Sequence edits to a nanobody directed against acylphosphatase

The target was acylphosphatase from Pseudomonadota.

Target sequence: MSKVCIIAWVHGRVQGVGFRYTTQHEAQRLGLTGYARNLDDGSVEVVACGESEQVDKLMKWLKDGGPRSARVDRVLSEPHRPGEELTGFRIRY

Starting nanobody (VHH), numbered sequentially along the chain: QLQLVESGGGLVQAGGSMRLSCAASRNIPRTISGWHRQAPGKQRELVAKIARGGAFYADSVKGRFTISRDNTKNTVYLQMNSLKVEDTAVYYCAADEPDEGQRYWGQGTQVTVSS

All structures and binding changes described here were predicted by computation, and none was observed experimentally.

The first design carried A51->H in CDR2, where the alanine had rested against target W9 and L76. The edit was predicted to strongly disfavor complex formation, and the starting nanobody remained the parent, the best design so far and the basis for the next edit. No reliable binding pose emerged, probably because an imidazole ring could not fit where a methyl group had sat.

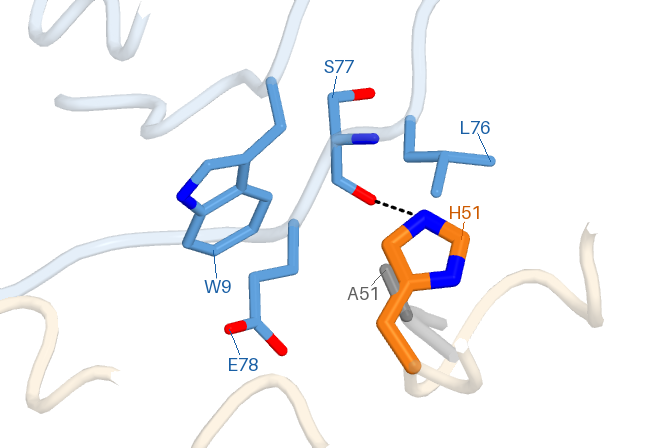
A51->H with target W9, L76, S77 and E78, showing the old side chain in gray, the new one in orange and target residues in blue. The close-ups each come from a single predicted structure, whose polar contacts are dashed; the text counts only contacts that most of the models share.

Design 2 introduced D96->Y in CDR3, at an aspartate with no consistent target contact. The prediction classed the edit as affinity-enhancing, and this design became the parent. Y96 hydrogen-bonded to target R37 and E45 and lay against L39 and E45. Tyrosine apparently reached a surface that aspartate could not, offering a ring to the leucine and a hydroxyl to the charged residues.

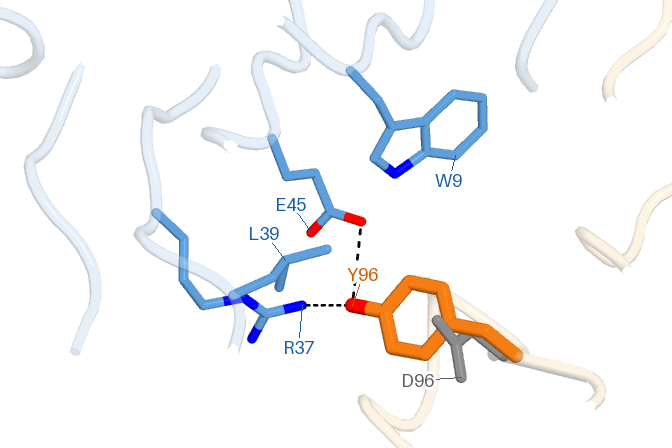
D96->Y with target W9, R37, L39 and E45.

Design 3 made the CDR3 edit D99->Y, replacing a hydrogen-bond partner of the target G83 backbone. As a result, predicted affinity fell, and the edit was dropped. Y99 lay along target R81, P82 and G83 without that bond, suggesting that ring packing on this loop was a poor substitute for the polar contact.

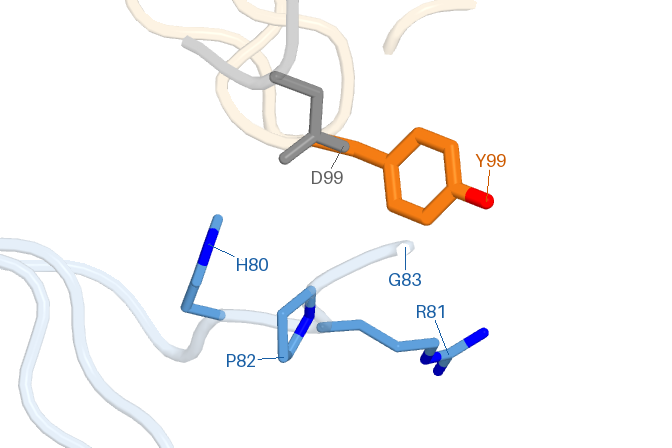
D99->Y with target H80, R81, P82 and G83.

In design 4, I32->L altered a CDR1 residue that contacted target W9. The computed effect on binding was essentially null, and the parent was retained. Leucine also met W9, so the branching of the side chain seemed to matter little.

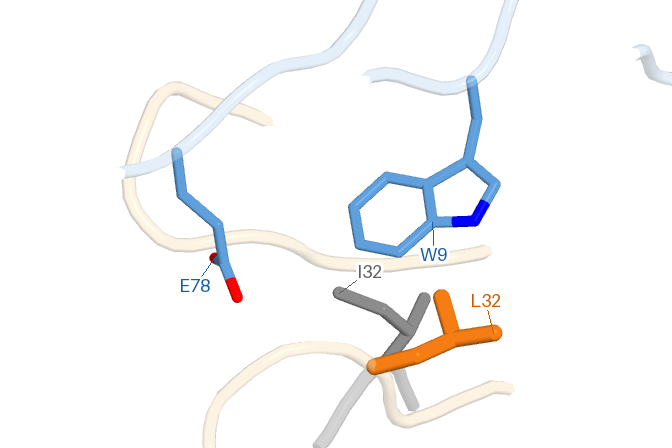
I32->L with target W9 and E78.

Design 5 changed the same neighbor of target W9 through I32->H. In the model, this left complex formation largely unaffected, and I32 was kept. Histidine preserved the W9 contact, implying that the site accepted a polar ring as well as an aliphatic chain.

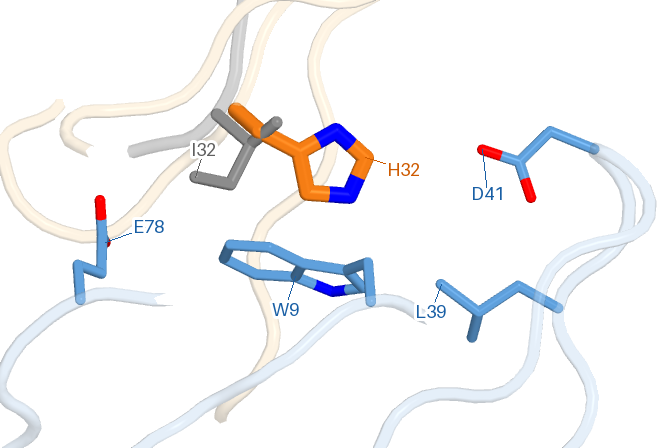
I32->H with target W9, L39, D41 and E78.

Design 6 carried G53->I in CDR2, where glycine had only grazed target R74 and S77. The edit was modelled as affinity-enhancing and joined Y96 in the new parent. I53 formed a main-chain hydrogen bond with the backbone of target S77, while binder K49 gained packing against target W9 and binder F56 against target L76. Since the new bond did not involve the side chain, isoleucine may have acted by restricting a flexible loop to a shape suited to the target strand.

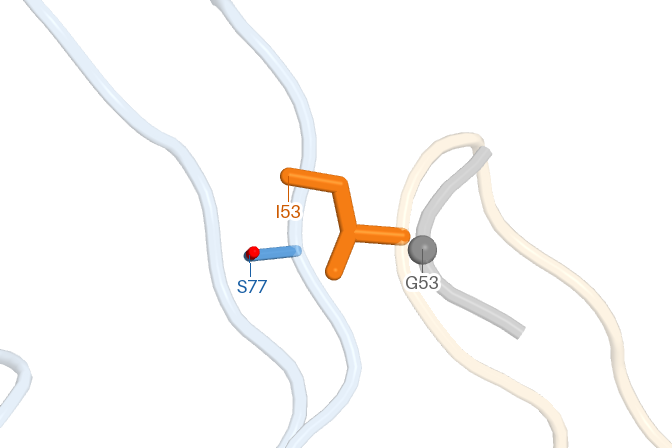
G53->I with target S77.

Design 7 introduced A51->N at the alanine nestled against target W9 and L76. Predicted affinity dropped sharply as a result, and the parent stood. The model could not place this nanobody on the target with confidence. As with histidine, a larger and more polar side chain was probably incompatible with this close hydrophobic contact.

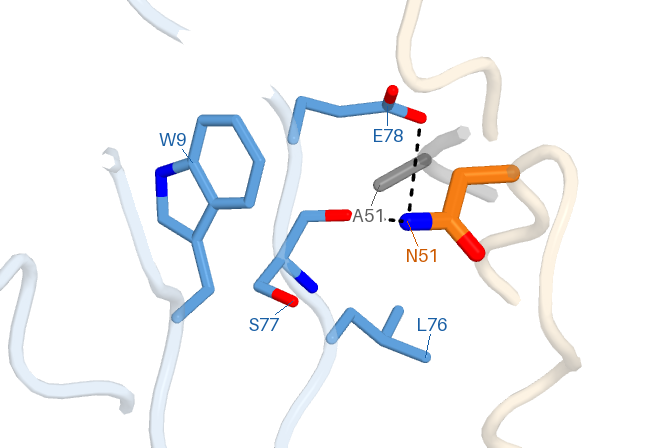
A51->N with target W9, L76, S77 and E78.

Design 8 applied D99->Y to the parent containing I53, in which the aspartate still bonded to the target G83 backbone. The predicted effect on binding was unfavorable, and D99 stayed. This time tyrosine hydrogen-bonded to target E84 and contacted E84 and L86, while binder Y96 lost its bond to target E45. The new contacts apparently did not repay those given up.

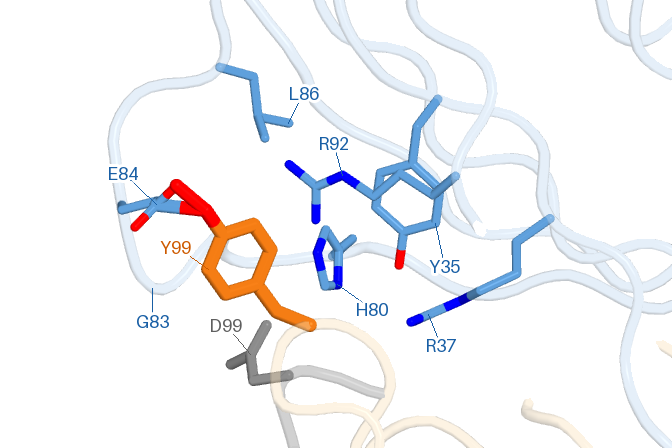
D99->Y with target Y35, R37, H80, G83, E84, L86 and R92.

In design 9, R103->K replaced a CDR3 arginine that formed a salt bridge with target D40. The edit was expected to disfavor complex formation and was not adopted. Lysine only brushed D40, although a salt bridge appeared between binder R69 and target E78. Positive charge alone seemed insufficient at position 103, where the longer reach and forked guanidinium of arginine may have been needed.

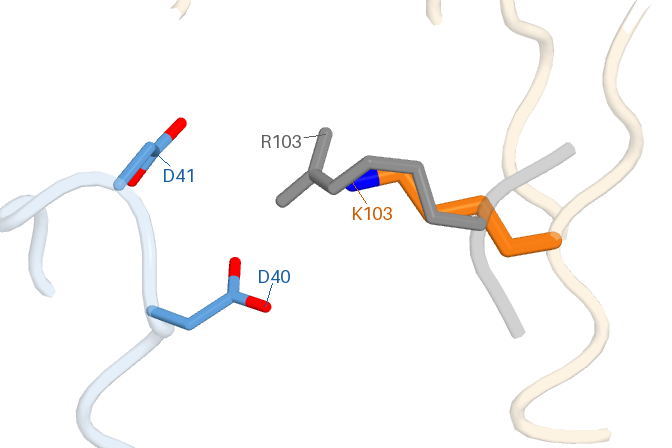
R103->K with target D40 and D41.

Design 10 carried P98->R in CDR3. The proline had leaned on target I7, and its backbone had hydrogen-bonded to target R37. The prediction marked the edit as strongly affinity-reducing, and it was discarded. R98 kept neither interaction and made only glancing contact with target H80 and R81, while binder R69 again paired with target E78. A long, flexible, charged residue probably could not reproduce the compact packing or loop shape provided by proline.

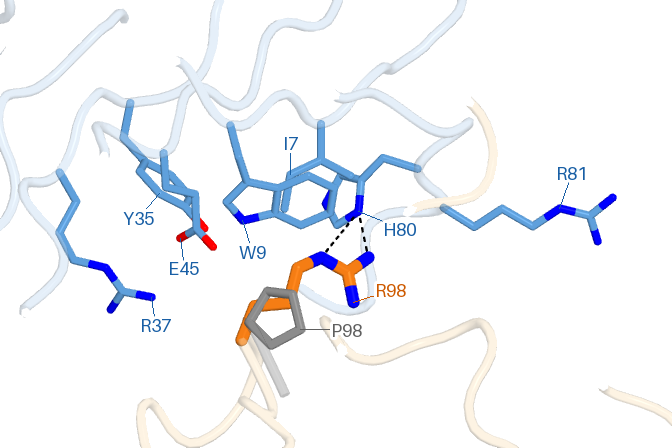
P98->R with target I7, W9, Y35, R37, E45, H80 and R81.

Design 11 introduced A55->T at a CDR2 residue whose backbone hydrogen-bonded to target R74. Predicted affinity was neither appreciably gained nor lost, and the parent was unchanged. Threonine kept the bond, consistent with a main-chain contact that depended little on the side chain.

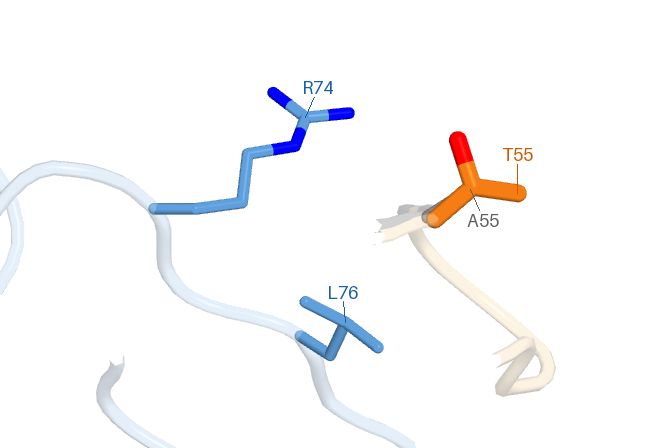
A55->T with target R74 and L76.

In design 12, F56->L removed a CDR2 aromatic ring that lay against target H11 and L76. The computed effect on binding was highly unfavorable, so F56 was retained. Leucine reached only H11. Binder K49 also lost its packing with target W9 and its bond to S43, and binder framework residue L46 lost contact with target D41. A new backbone bond between binder R52 and target S77, and a salt bridge between binder R69 and target E78, did not compensate. The broad phenyl ring may have both spanned its two partners and kept neighboring contacts aligned.

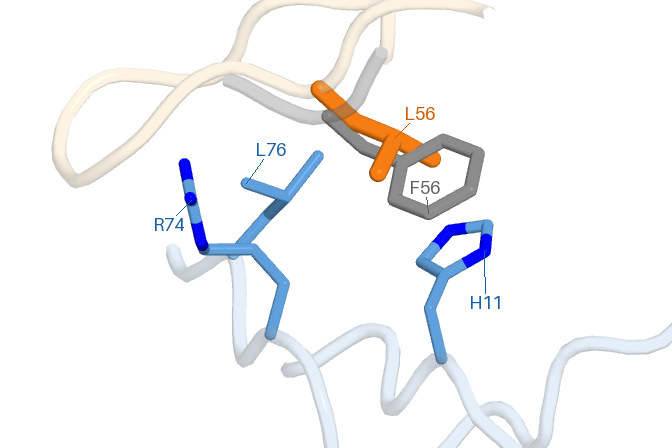
F56->L with target H11, R74 and L76.

Design 13 made the edit P98->K at the proline that engaged target I7 and R37. It was predicted to disfavor complex formation and was set aside. Lysine retained the I7 contact, packed and formed a salt bridge with target E78, and hydrogen-bonded to the target P79 backbone, but the bond to R37 was absent. These contacts may explain why the penalty was smaller than with arginine, while both results pointed to a role for proline in positioning the backbone.

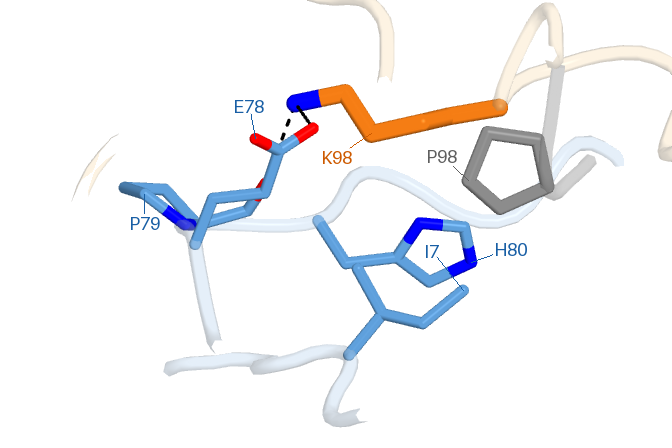
P98->K with target I7, E78, P79 and H80, with the old binder superimposed on the new pose.

Design 14 carried R30->K in CDR1, where arginine had only marginal contact with target E78 and R81. The edit was computed to be roughly affinity-neutral and was not carried forward. Lysine skimmed the same residues, suggesting a peripheral position that contributed little with either side chain.

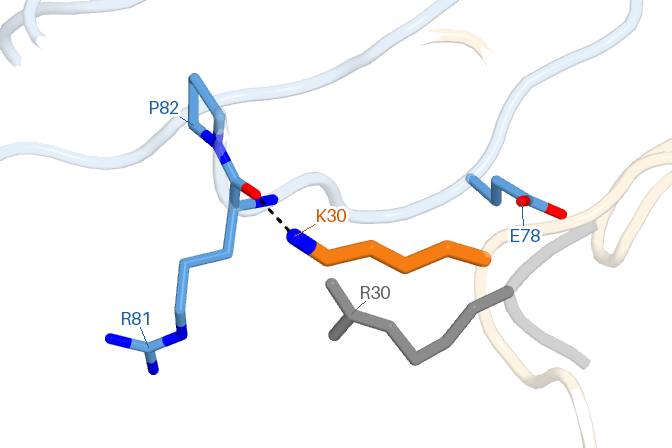
R30->K with target E78, R81 and P82.

Design 15 introduced K49->Y in CDR2. On the target, the lysine had packed against W9, H11 and L76, hydrogen-bonded to H11 and S43, and formed a salt bridge with D41. The result was a large loss of predicted affinity, and K49 was kept. No dependable pose was obtained. A bulky, neutral tyrosine presumably could not replace a slender chain that combined hydrophobic packing with a charged, hydrogen-bonding tip.

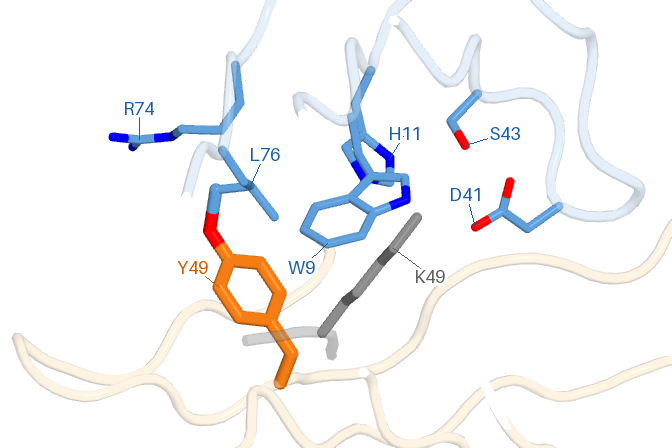
K49->Y with target W9, H11, D41, S43, R74 and L76.

In design 16, D99->I replaced the aspartate bonded to the target G83 backbone. The modelled effect on binding was unfavorable, and the parent was retained. Isoleucine found no lasting target contact, and binder P98 lost its backbone bond to target R37. Together with the tyrosine designs, this suggested that the small carboxylate tethered CDR3 to the target loop.

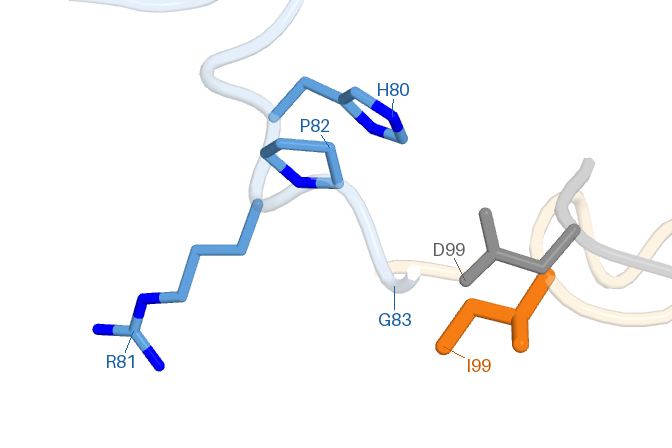
D99->I with target H80, R81, P82 and G83.

The best design overall was design 6, carrying G53->I + D96->Y. It was predicted to bind far better than the starting nanobody, and its interface was modelled with confidence.

Final sequence: QLQLVESGGGLVQAGGSMRLSCAASRNIPRTISGWHRQAPGKQRELVAKIARIGAFYADSVKGRFTISRDNTKNTVYLQMNSLKVEDTAVYYCAAYEPDEGQRYWGQGTQVTVSS

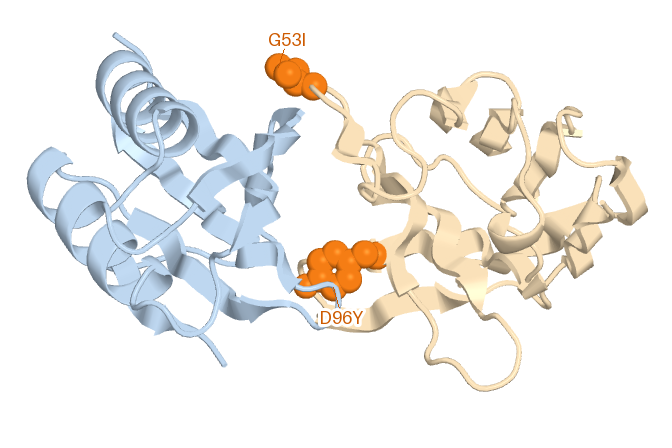
The whole final complex, with the target in pale blue, the binder in pale orange and the side chains from G53->I + D96->Y as orange spheres.

Overall, the predictions favored a binder whose CDR2 fitted closely against the target strands around W9, H11 and L76. This called for a small side chain at binder position 51, an aromatic ring at 56, and a lysine at 49 that could pack there while reaching target D41 and S43. Isoleucine was preferred to glycine at binder position 53, probably because it supported backbone pairing with target S77. In CDR3, the favored residues were tyrosine at 96 for target R37, L39 and E45, proline at 98 for target I7 and R37, aspartate at 99 for the target G83 backbone, and arginine at 103 for target D40.

Binder positions 30, 32 and 55 tolerated the substitutions tried, without predicted benefit. The predictions argued against larger polar residues at 51, tyrosine at 49, long basic residues at 98, and tyrosine or isoleucine at 99. Even the seemingly conservative F56->L and R103->K were disfavored, and new contacts that came at the expense of established CDR2 and CDR3 interactions did not improve predicted binding.